Burying a surface that mixes aromatic, aliphatic and charged side chains means covering its nonpolar parts without stranding its polar groups away from water. The helices, strands and loops of a bacterial BrnT family toxin posed this problem for a nanobody (VHH) binder. All structures, and every verdict on whether binding rose, fell or held steady, came from computation rather than measurement.

Target sequence: MIKFDWDPAKAASNLRKHGVSFEEAKSVFYDEFAIQFYDASHSSDEERFLMLGMSSGAHLLLVCHCERDSGGVIRIISARKATQHESSFYGQ

Starting nanobody: EVQLVESGGGQVETGGSLRLSCQASGSISSFAAMAWFRQRPGKEREFVATINVGGGRTTYGSSVKGRFTISRDNAKSTVYLQMNSLKPEDTAVYYCYAFSFDDDSWGQGTQVTVSS

Computed backbone of the complex, before any changes:
């Protein structure tokens, strides 16, 4: 039901750098307990968000994303495993 | 590198109140969220409260919910922790924390001591 897109070259780079596929990352958006943060660190082109949530692979991930088509599509930009301190926000 | 400086710690009796401040050397709007953690004697750092910078959503650890309030003042680049109904168990070093996807920062900590 949720629609996703991403740049395939970015997905390949993210997998090499962080060991996380964007296919796994999209599963985080189905986690009812996921927490969204606004990512204010980018400044110019689009609003970015961070989603902290549990993946289909049983990993807690932090997924950088933005919205397209007035919220109809989620674009995945980057993903990595959460740190120990970031994990403490989850399930609160 | 953004530096975080806590202040407002001290000694207070059980049932008392303190307000901690965390001032950032740059804009706090560059972070996704800011948080307070604490380290009680002999324990690991534990989560206390977080505030999302963009939306202002707050989340609290179960031991402090209802007693502590996190807030921010973007113009002063400052995050606050209002601590009410303090208990001896709240004695700890309180650390300010901020993160983004690529980066995080910790303050040096401020001691809070709650006496009976």

Residues were numbered sequentially along each chain, not by an antibody scheme. Each trial altered the nanobody and was compared with the best design so far, initially the starting sequence. Changes were carried forward only where stated.

## Trial 1

Ala33Leu in CDR1 was paired with Asn52Asp in CDR2. Both original residues lay against target Phe37, and Asn52 also hydrogen-bonded to the backbone of target Gln36. The pair was expected to reduce affinity. Leu33 additionally reached target Phe89, but Asp52 lost the hydrogen bond and most of the packing, possibly because a carboxylate cannot donate a hydrogen bond as an amide can.

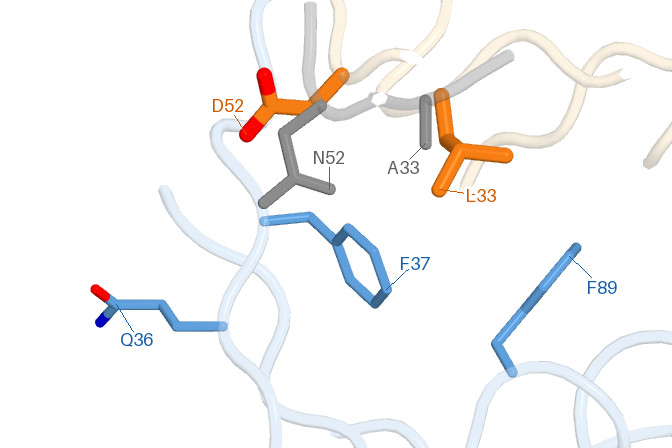
Ala33Leu and Asn52Asp beside Gln36, Phe37 and Phe89, with old side chains gray, new ones orange and target residues blue. Throughout, dashed lines are the polar contacts of just the one model drawn; the discussion ignores those that don't recur across predictions.

## Trial 2

Phe101Val replaced a CDR3 ring that nestled among target Leu50, Leu62, Cys64, Ser78, Ala79 and Arg80, while its backbone hydrogen-bonded to Arg80. This change was predicted to destabilize the complex severely. No reliable binding arrangement emerged; valine was probably too short to fill this largely nonpolar pocket.

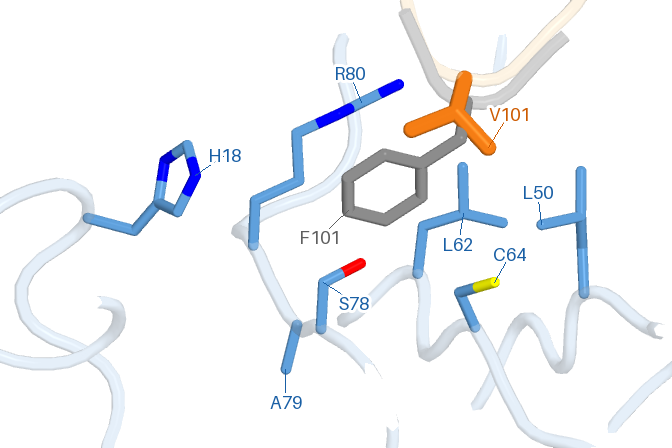
Phe101Val with target His18, Leu50, Leu62, Cys64, Ser78, Ala79 and Arg80.

## Trial 3

Phe31Thr and Tyr97Leu removed a CDR1 ring that grazed target Tyr38 and a CDR3 ring that rested on target Phe89. A large reduction in affinity was expected. The nanobody could not be placed with confidence. Lost aromatic packing on Phe89 was a plausible cause, although Phe31 might also have supported its own loop.

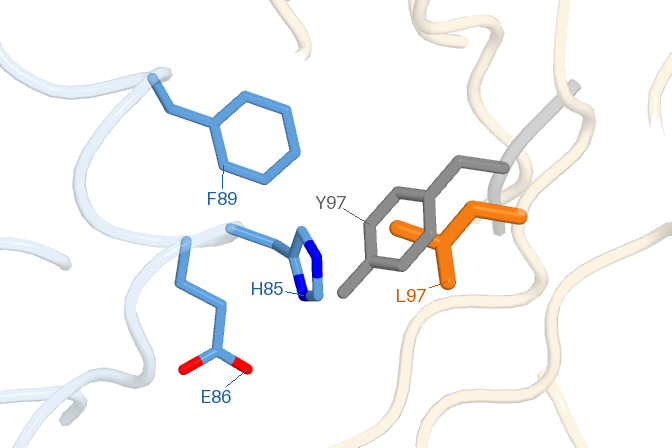
Tyr97Leu with target His85, Glu86 and Phe89.

## Trial 4

Ala32Val and Phe99Arg were introduced together. Ala32 in CDR1 lightly contacted target Phe37, Tyr38 and Leu50, whereas Phe99 in CDR3 pressed against target Phe37, Glu86 and Phe89. The complex was predicted to be strongly destabilized, and its geometry became uncertain. A charged arginine may have been a poor fit among aromatic rings, even with Glu86 nearby, though valine could also have crowded the interface.

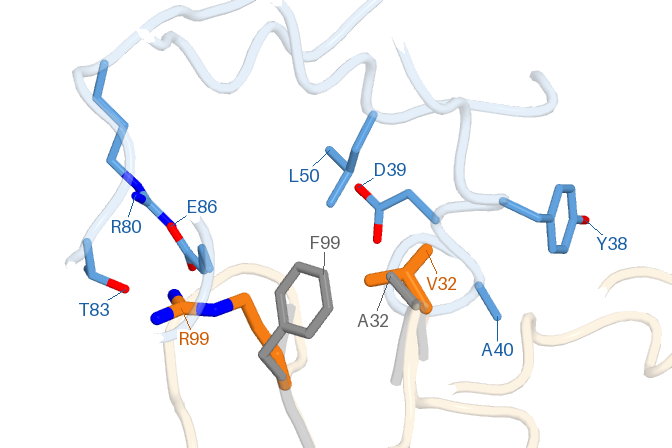
Phe99Arg and Ala32Val, overlaid on the earlier design's pose, with target Tyr38, Asp39, Ala40, Leu50, Arg80, Thr83 and Glu86.

## Trial 5

Phe31Ile altered the residue at the edge of target Tyr38, and Phe99Tyr added a hydroxyl to the ring touching target Phe37, Glu86 and Phe89. Affinity was expected to fall sharply. No dependable model of the complex resulted. The hydroxyl may have lacked room or a partner, but the loss of Phe31, shared with trial 3, was another possible explanation.

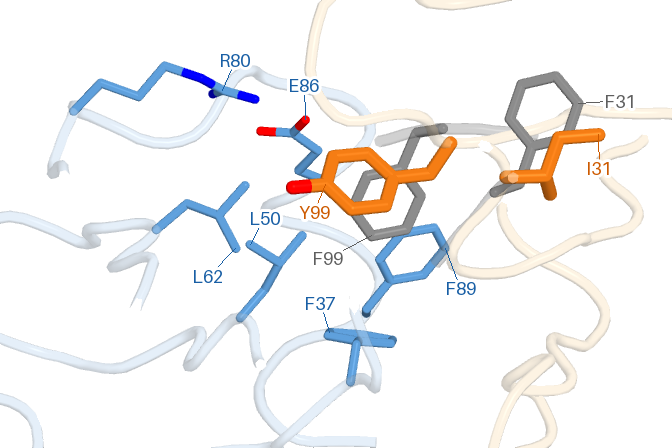
Phe99Tyr and Phe31Ile, overlaid on the earlier design's pose, with target Phe37, Leu50, Leu62, Arg80, Glu86 and Phe89.

## Trial 6

Ala33Phe and Asn52Asp changed the residues lying on target Phe37, including the amide bonded to target Gln36. Severe destabilization was predicted, with no well-defined binding mode. Only position 33 distinguished this variant from that of trial 1, suggesting that, alongside Asp52, a ring overfilled the space more than leucine did.

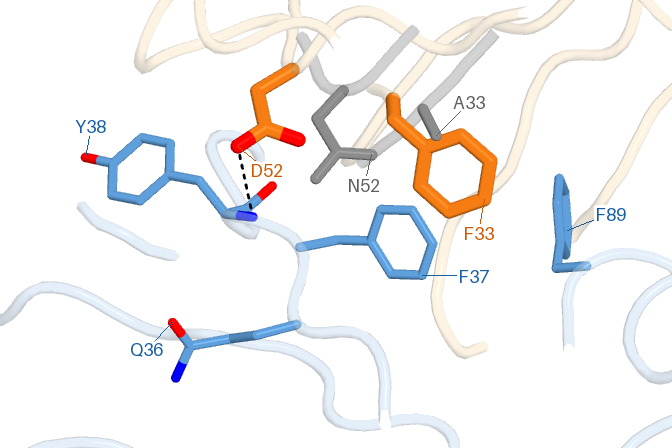
Asn52Asp and Ala33Phe with target Gln36, Phe37, Tyr38 and Phe89.

## Trial 7

Ser30Asp placed a negative charge in CDR1, where serine had only brushed target Ser41. Affinity was expected to remain about the same. Aspartate kept that faint contact and probably stayed exposed to water.

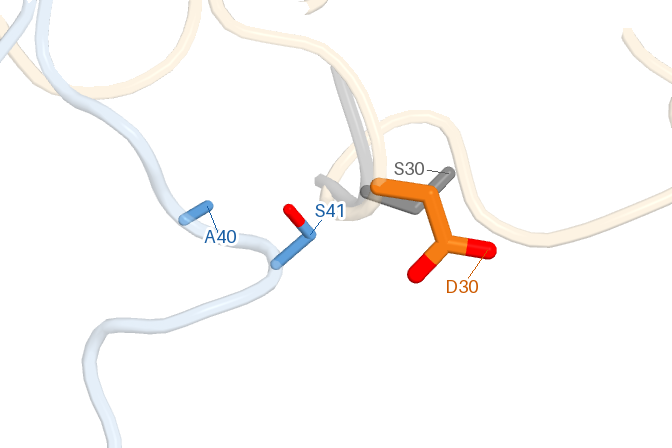
Ser30Asp with target Ala40 and Ser41.

## Trial 8

Ser29Leu enlarged a CDR1 residue that made glancing contact with target Ala40 and Ser41. The change was predicted to destabilize the complex greatly, and the nanobody's position became unclear. Such light contacts did not explain the effect; leucine may have disturbed the loop's shape.

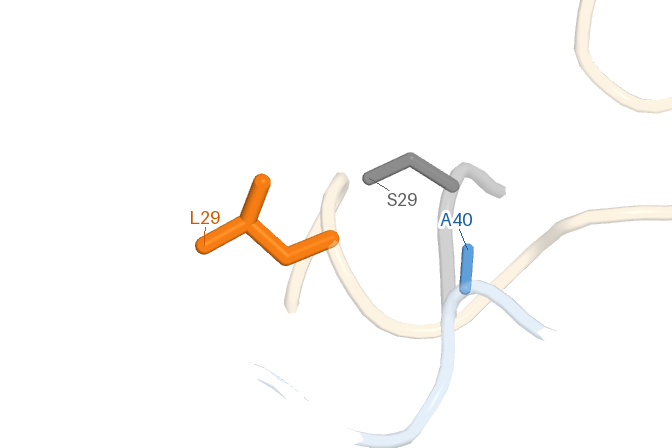
Ser29Leu, overlaid on the earlier design's pose, with target Ala40.

## Trial 9

Tyr97Phe removed the hydroxyl from a ring on target Phe89, while Phe99Arg replaced the ring against target Phe37, Glu86 and Phe89. The combination was expected to reduce affinity substantially. No trustworthy arrangement was found. Arg99, shared with trial 4, was the likelier cause, though it was never tested alone.

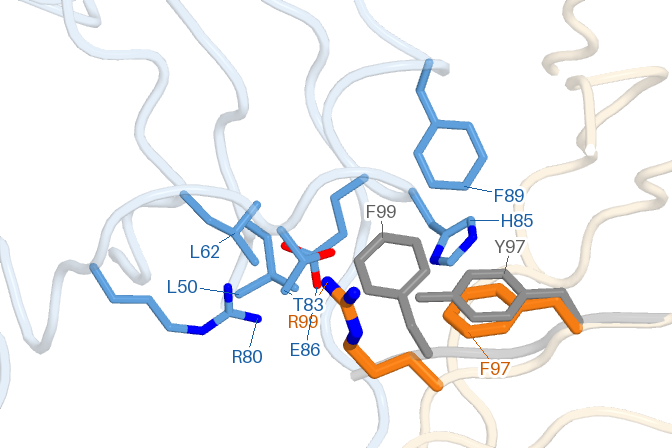
Phe99Arg and Tyr97Phe, overlaid on the earlier design's pose, with target Leu50, Leu62, Arg80, Thr83, His85, Glu86 and Phe89.

## Trial 10

Ser29Ala and Ser30Arg replaced serines that both skimmed target Ser41, with Ser29 also near target Ala40. The predicted stability of the complex was essentially unchanged. Ala29 still grazed Ala40, and Arg30 grazed Ser41. Position 29 apparently tolerated a small side chain without a hydroxyl.

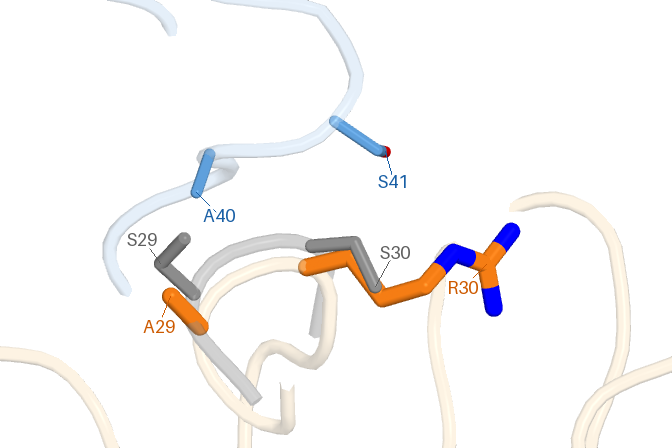
Ser29Ala and Ser30Arg with target Ala40 and Ser41.

## Trial 11

Ser30Glu put a longer acidic side chain at the marginal contact with target Ser41. No appreciable effect on affinity was expected. Glutamate touched Ser41 just as lightly, consistent with a position facing solvent.

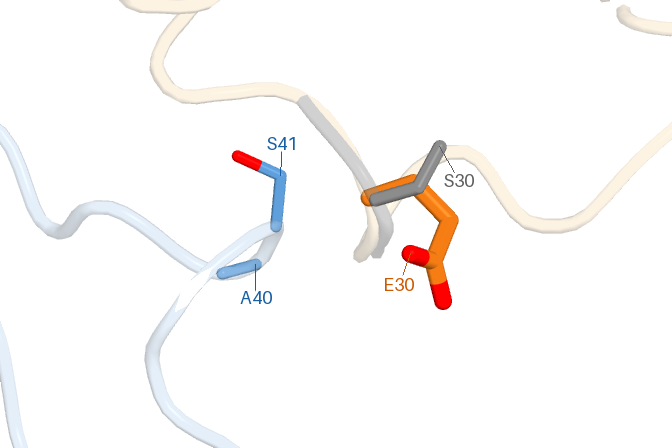
Ser30Glu with target Ala40 and Ser41.

## Trial 12

Gly54Met added a side chain in CDR2 at the fringe of target Tyr38, and Phe101Met replaced the ring in the pocket around target Leu62. Together they were predicted to destabilize the complex. Met54 settled against Tyr38. Met101 kept the backbone hydrogen bond and the pocket contacts, except for packing against target Arg80. Methionine probably filled the pocket better than valine but less well than phenylalanine, although losing glycine may also have contributed.

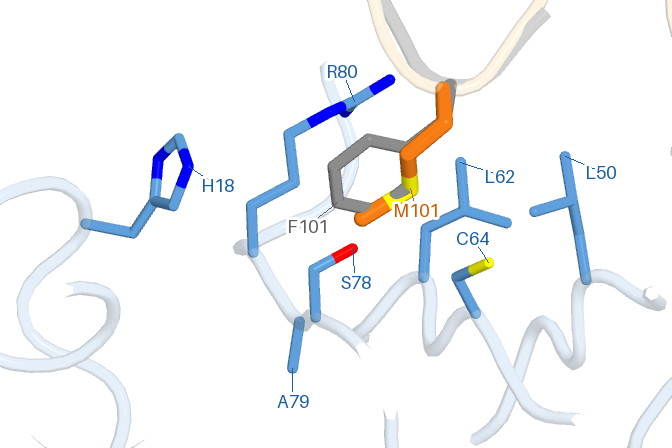
Phe101Met with target His18, Leu50, Leu62, Cys64, Ser78, Ala79 and Arg80.

## Trial 13

Ser30Gly removed the side chain bordering target Ser41. Expected affinity held roughly steady. The slight contact persisted, again suggesting that the side chain at position 30 contributed little.

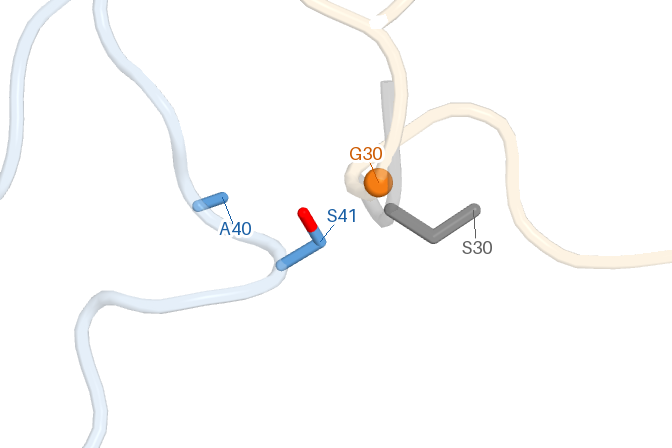
Ser30Gly with target Ala40 and Ser41.

## Trial 14

Val53Ile and Arg57Ser changed CDR2 residues that had no persistent contact with the target. The pair was expected to enhance affinity, and the variant became the best design so far. Neither new residue made steady contact either, but binder Ala32 now lay against target Phe37, and binder Asp102 hydrogen-bonded to target His42. The benefit was probably indirect, perhaps through loop positioning, and could not be assigned to either change.

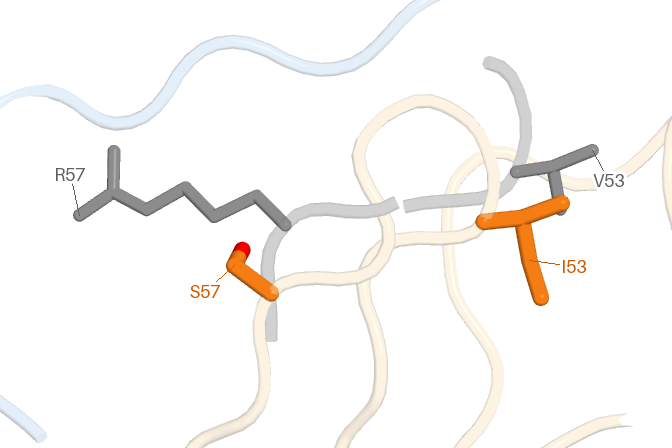
Arg57Ser and Val53Ile, with no target residue close enough to be drawn.

## Trial 15

Ala35Val and Thr59Asp altered a CDR1 residue touching target Phe89 and a CDR2 residue touching target Gln92. The prediction was a less stable complex. Val35 stayed on Phe89, but Asp59 left Gln92. Binder Phe99 gained target Leu50, while binder Phe37 lost target Ser88, binder Thr50 lost Phe89, and binder Asn52 lost its hydrogen bond. Added bulk or charge may have shifted the whole interface.

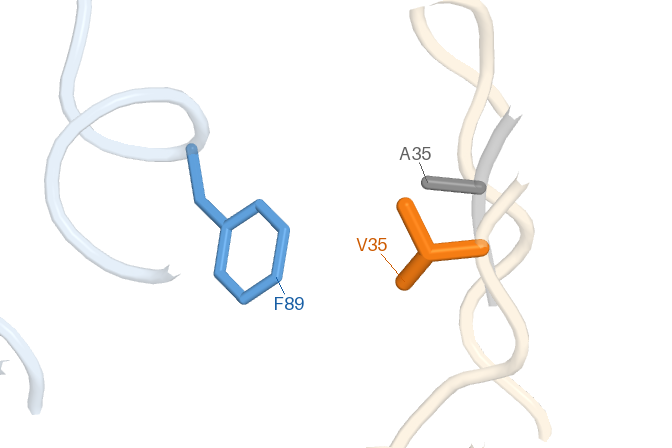
Ala35Val with target Phe89.

## Trial 16

Ser29Ala was combined with Ser100Gly in CDR3. Ser29 had lightly touched target Ala40, and Ser100 target Leu50, Arg80 and Glu86. Affinity was expected to decline. Ala29 kept its faint contact, and Gly100 formed a backbone hydrogen bond to Arg80. Since Ala29 had been tolerated in trial 10, glycine was the likelier cause, perhaps by loosening the loop between binder Phe99 and Phe101.

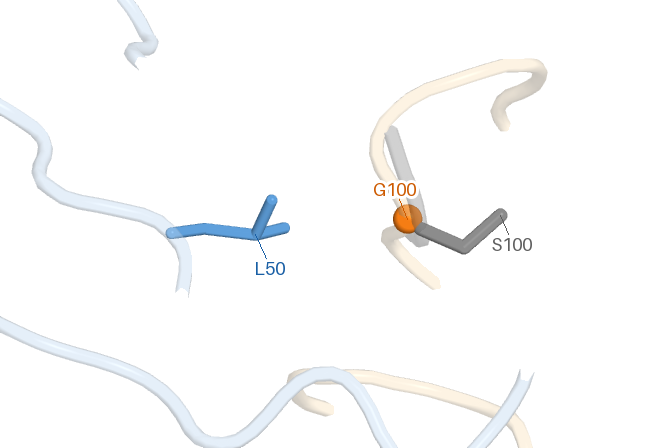
Ser100Gly with target Leu50.

## Trial 17

Phe99Gln and Asp104Glu both fell in CDR3. Phe99 had contacted target Phe37, Leu62, Glu86 and Phe89, while Asp104 sat near the like charge of Glu86. The changes were predicted to destabilize the complex markedly. Gln99 hydrogen-bonded to Glu86 but lost the nonpolar partners, and Glu104 just reached target Thr83. The contacts gained in trial 14 also disappeared. A hydrogen bond apparently could not compensate for the missing ring.

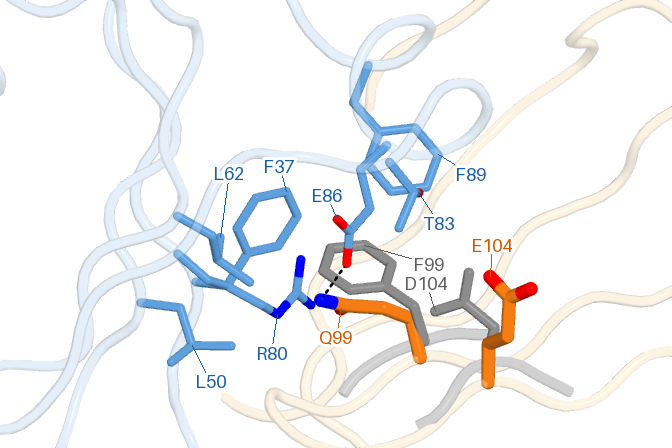
Phe99Gln and Asp104Glu with target Phe37, Leu50, Leu62, Arg80, Thr83, Glu86 and Phe89.

## Trial 18

Thr50Leu replaced a small polar CDR2 residue resting on target Phe89. This change was predicted to stabilize the complex and was carried forward. Binder Leu50 spanned target Phe37 and Phe89, and binder Phe99 reached target Leu50. Binder Ala35, Phe37 and Tyr97 lost contact with target Phe89, Ser88 and His85, respectively. Covering both target rings with a longer nonpolar side chain probably outweighed these losses.

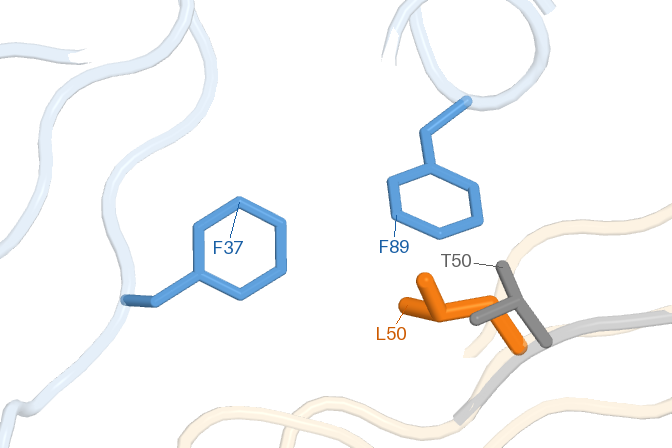
Thr50Leu with target Phe37 and Phe89.

## Trial 19

Ser100Thr and Asp104Glu were introduced together. Ser100 had brushed target Leu50, Arg80 and Glu86, and Asp104 had no steady contact in this design. Enhanced affinity was expected, and both changes were kept. Thr100 grazed Arg80 and Glu86, and Glu104 grazed target Thr83 and His85. Binder Tyr97 regained His85, while binder Phe99 lost target Leu50 and Leu62. The contacts offered no clear explanation, although branched threonine may have steadied the loop.

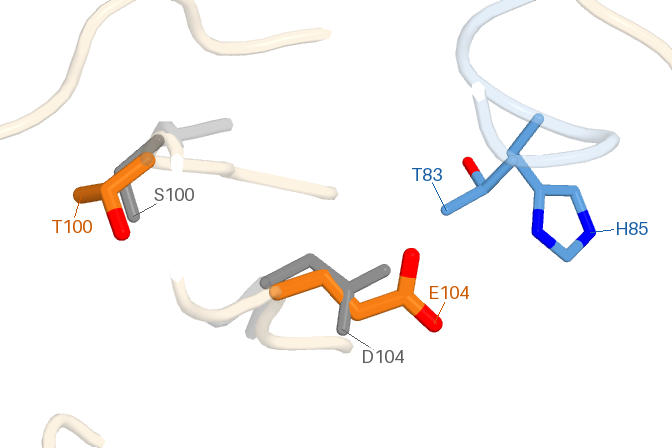
Ser100Thr and Asp104Glu with target Thr83 and His85.

## The resulting design

The best design overall carried Thr50Leu, Val53Ile, Arg57Ser, Ser100Thr and Asp104Glu. Its interface was modelled with confidence, and its predicted affinity was far higher than that of the starting nanobody.

Final nanobody: EVQLVESGGGQVETGGSLRLSCQASGSISSFAAMAWFRQRPGKEREFVALINIGGGSTTYGSSVKGRFTISRDNAKSTVYLQMNSLKPEDTAVYYCYAFTFDDESWGQGTQVTVSS

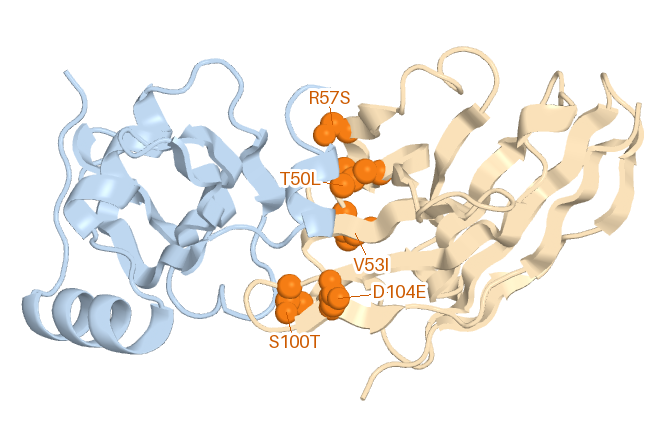
The final complex, with the target pale blue, the binder pale orange and side chains differing from the start as orange spheres.

## What the predictions favored

The predictions favored nonpolar coverage of two neighboring target regions. The pocket around target Leu50, Leu62 and Cys64 suited phenylalanine at binder position 101, with its backbone bonded to target Arg80. Target Phe37 and Phe89 were best covered by binder Phe99 and Leu50. Around these, binder Ala32, Ala33 and Asn52 met target Phe37, with the Asn52 amide bonded to target Gln36. Binder Tyr97 and the framework rings Phe37, Phe47 and Trp106 covered the helix bearing target His85 and Phe89, and binder Thr59 met target Gln92.

Binder position 30 accepted glycine or either charge. The predictions argued against valine at 101 and leucine at 29. Less certainly, because these changes came in pairs, they disfavored polar or charged replacements at 99, aspartate at 52 or 59, extra bulk at 32, 33 or 35, glycine at 100, and any replacement of Phe31 or Tyr97 tested.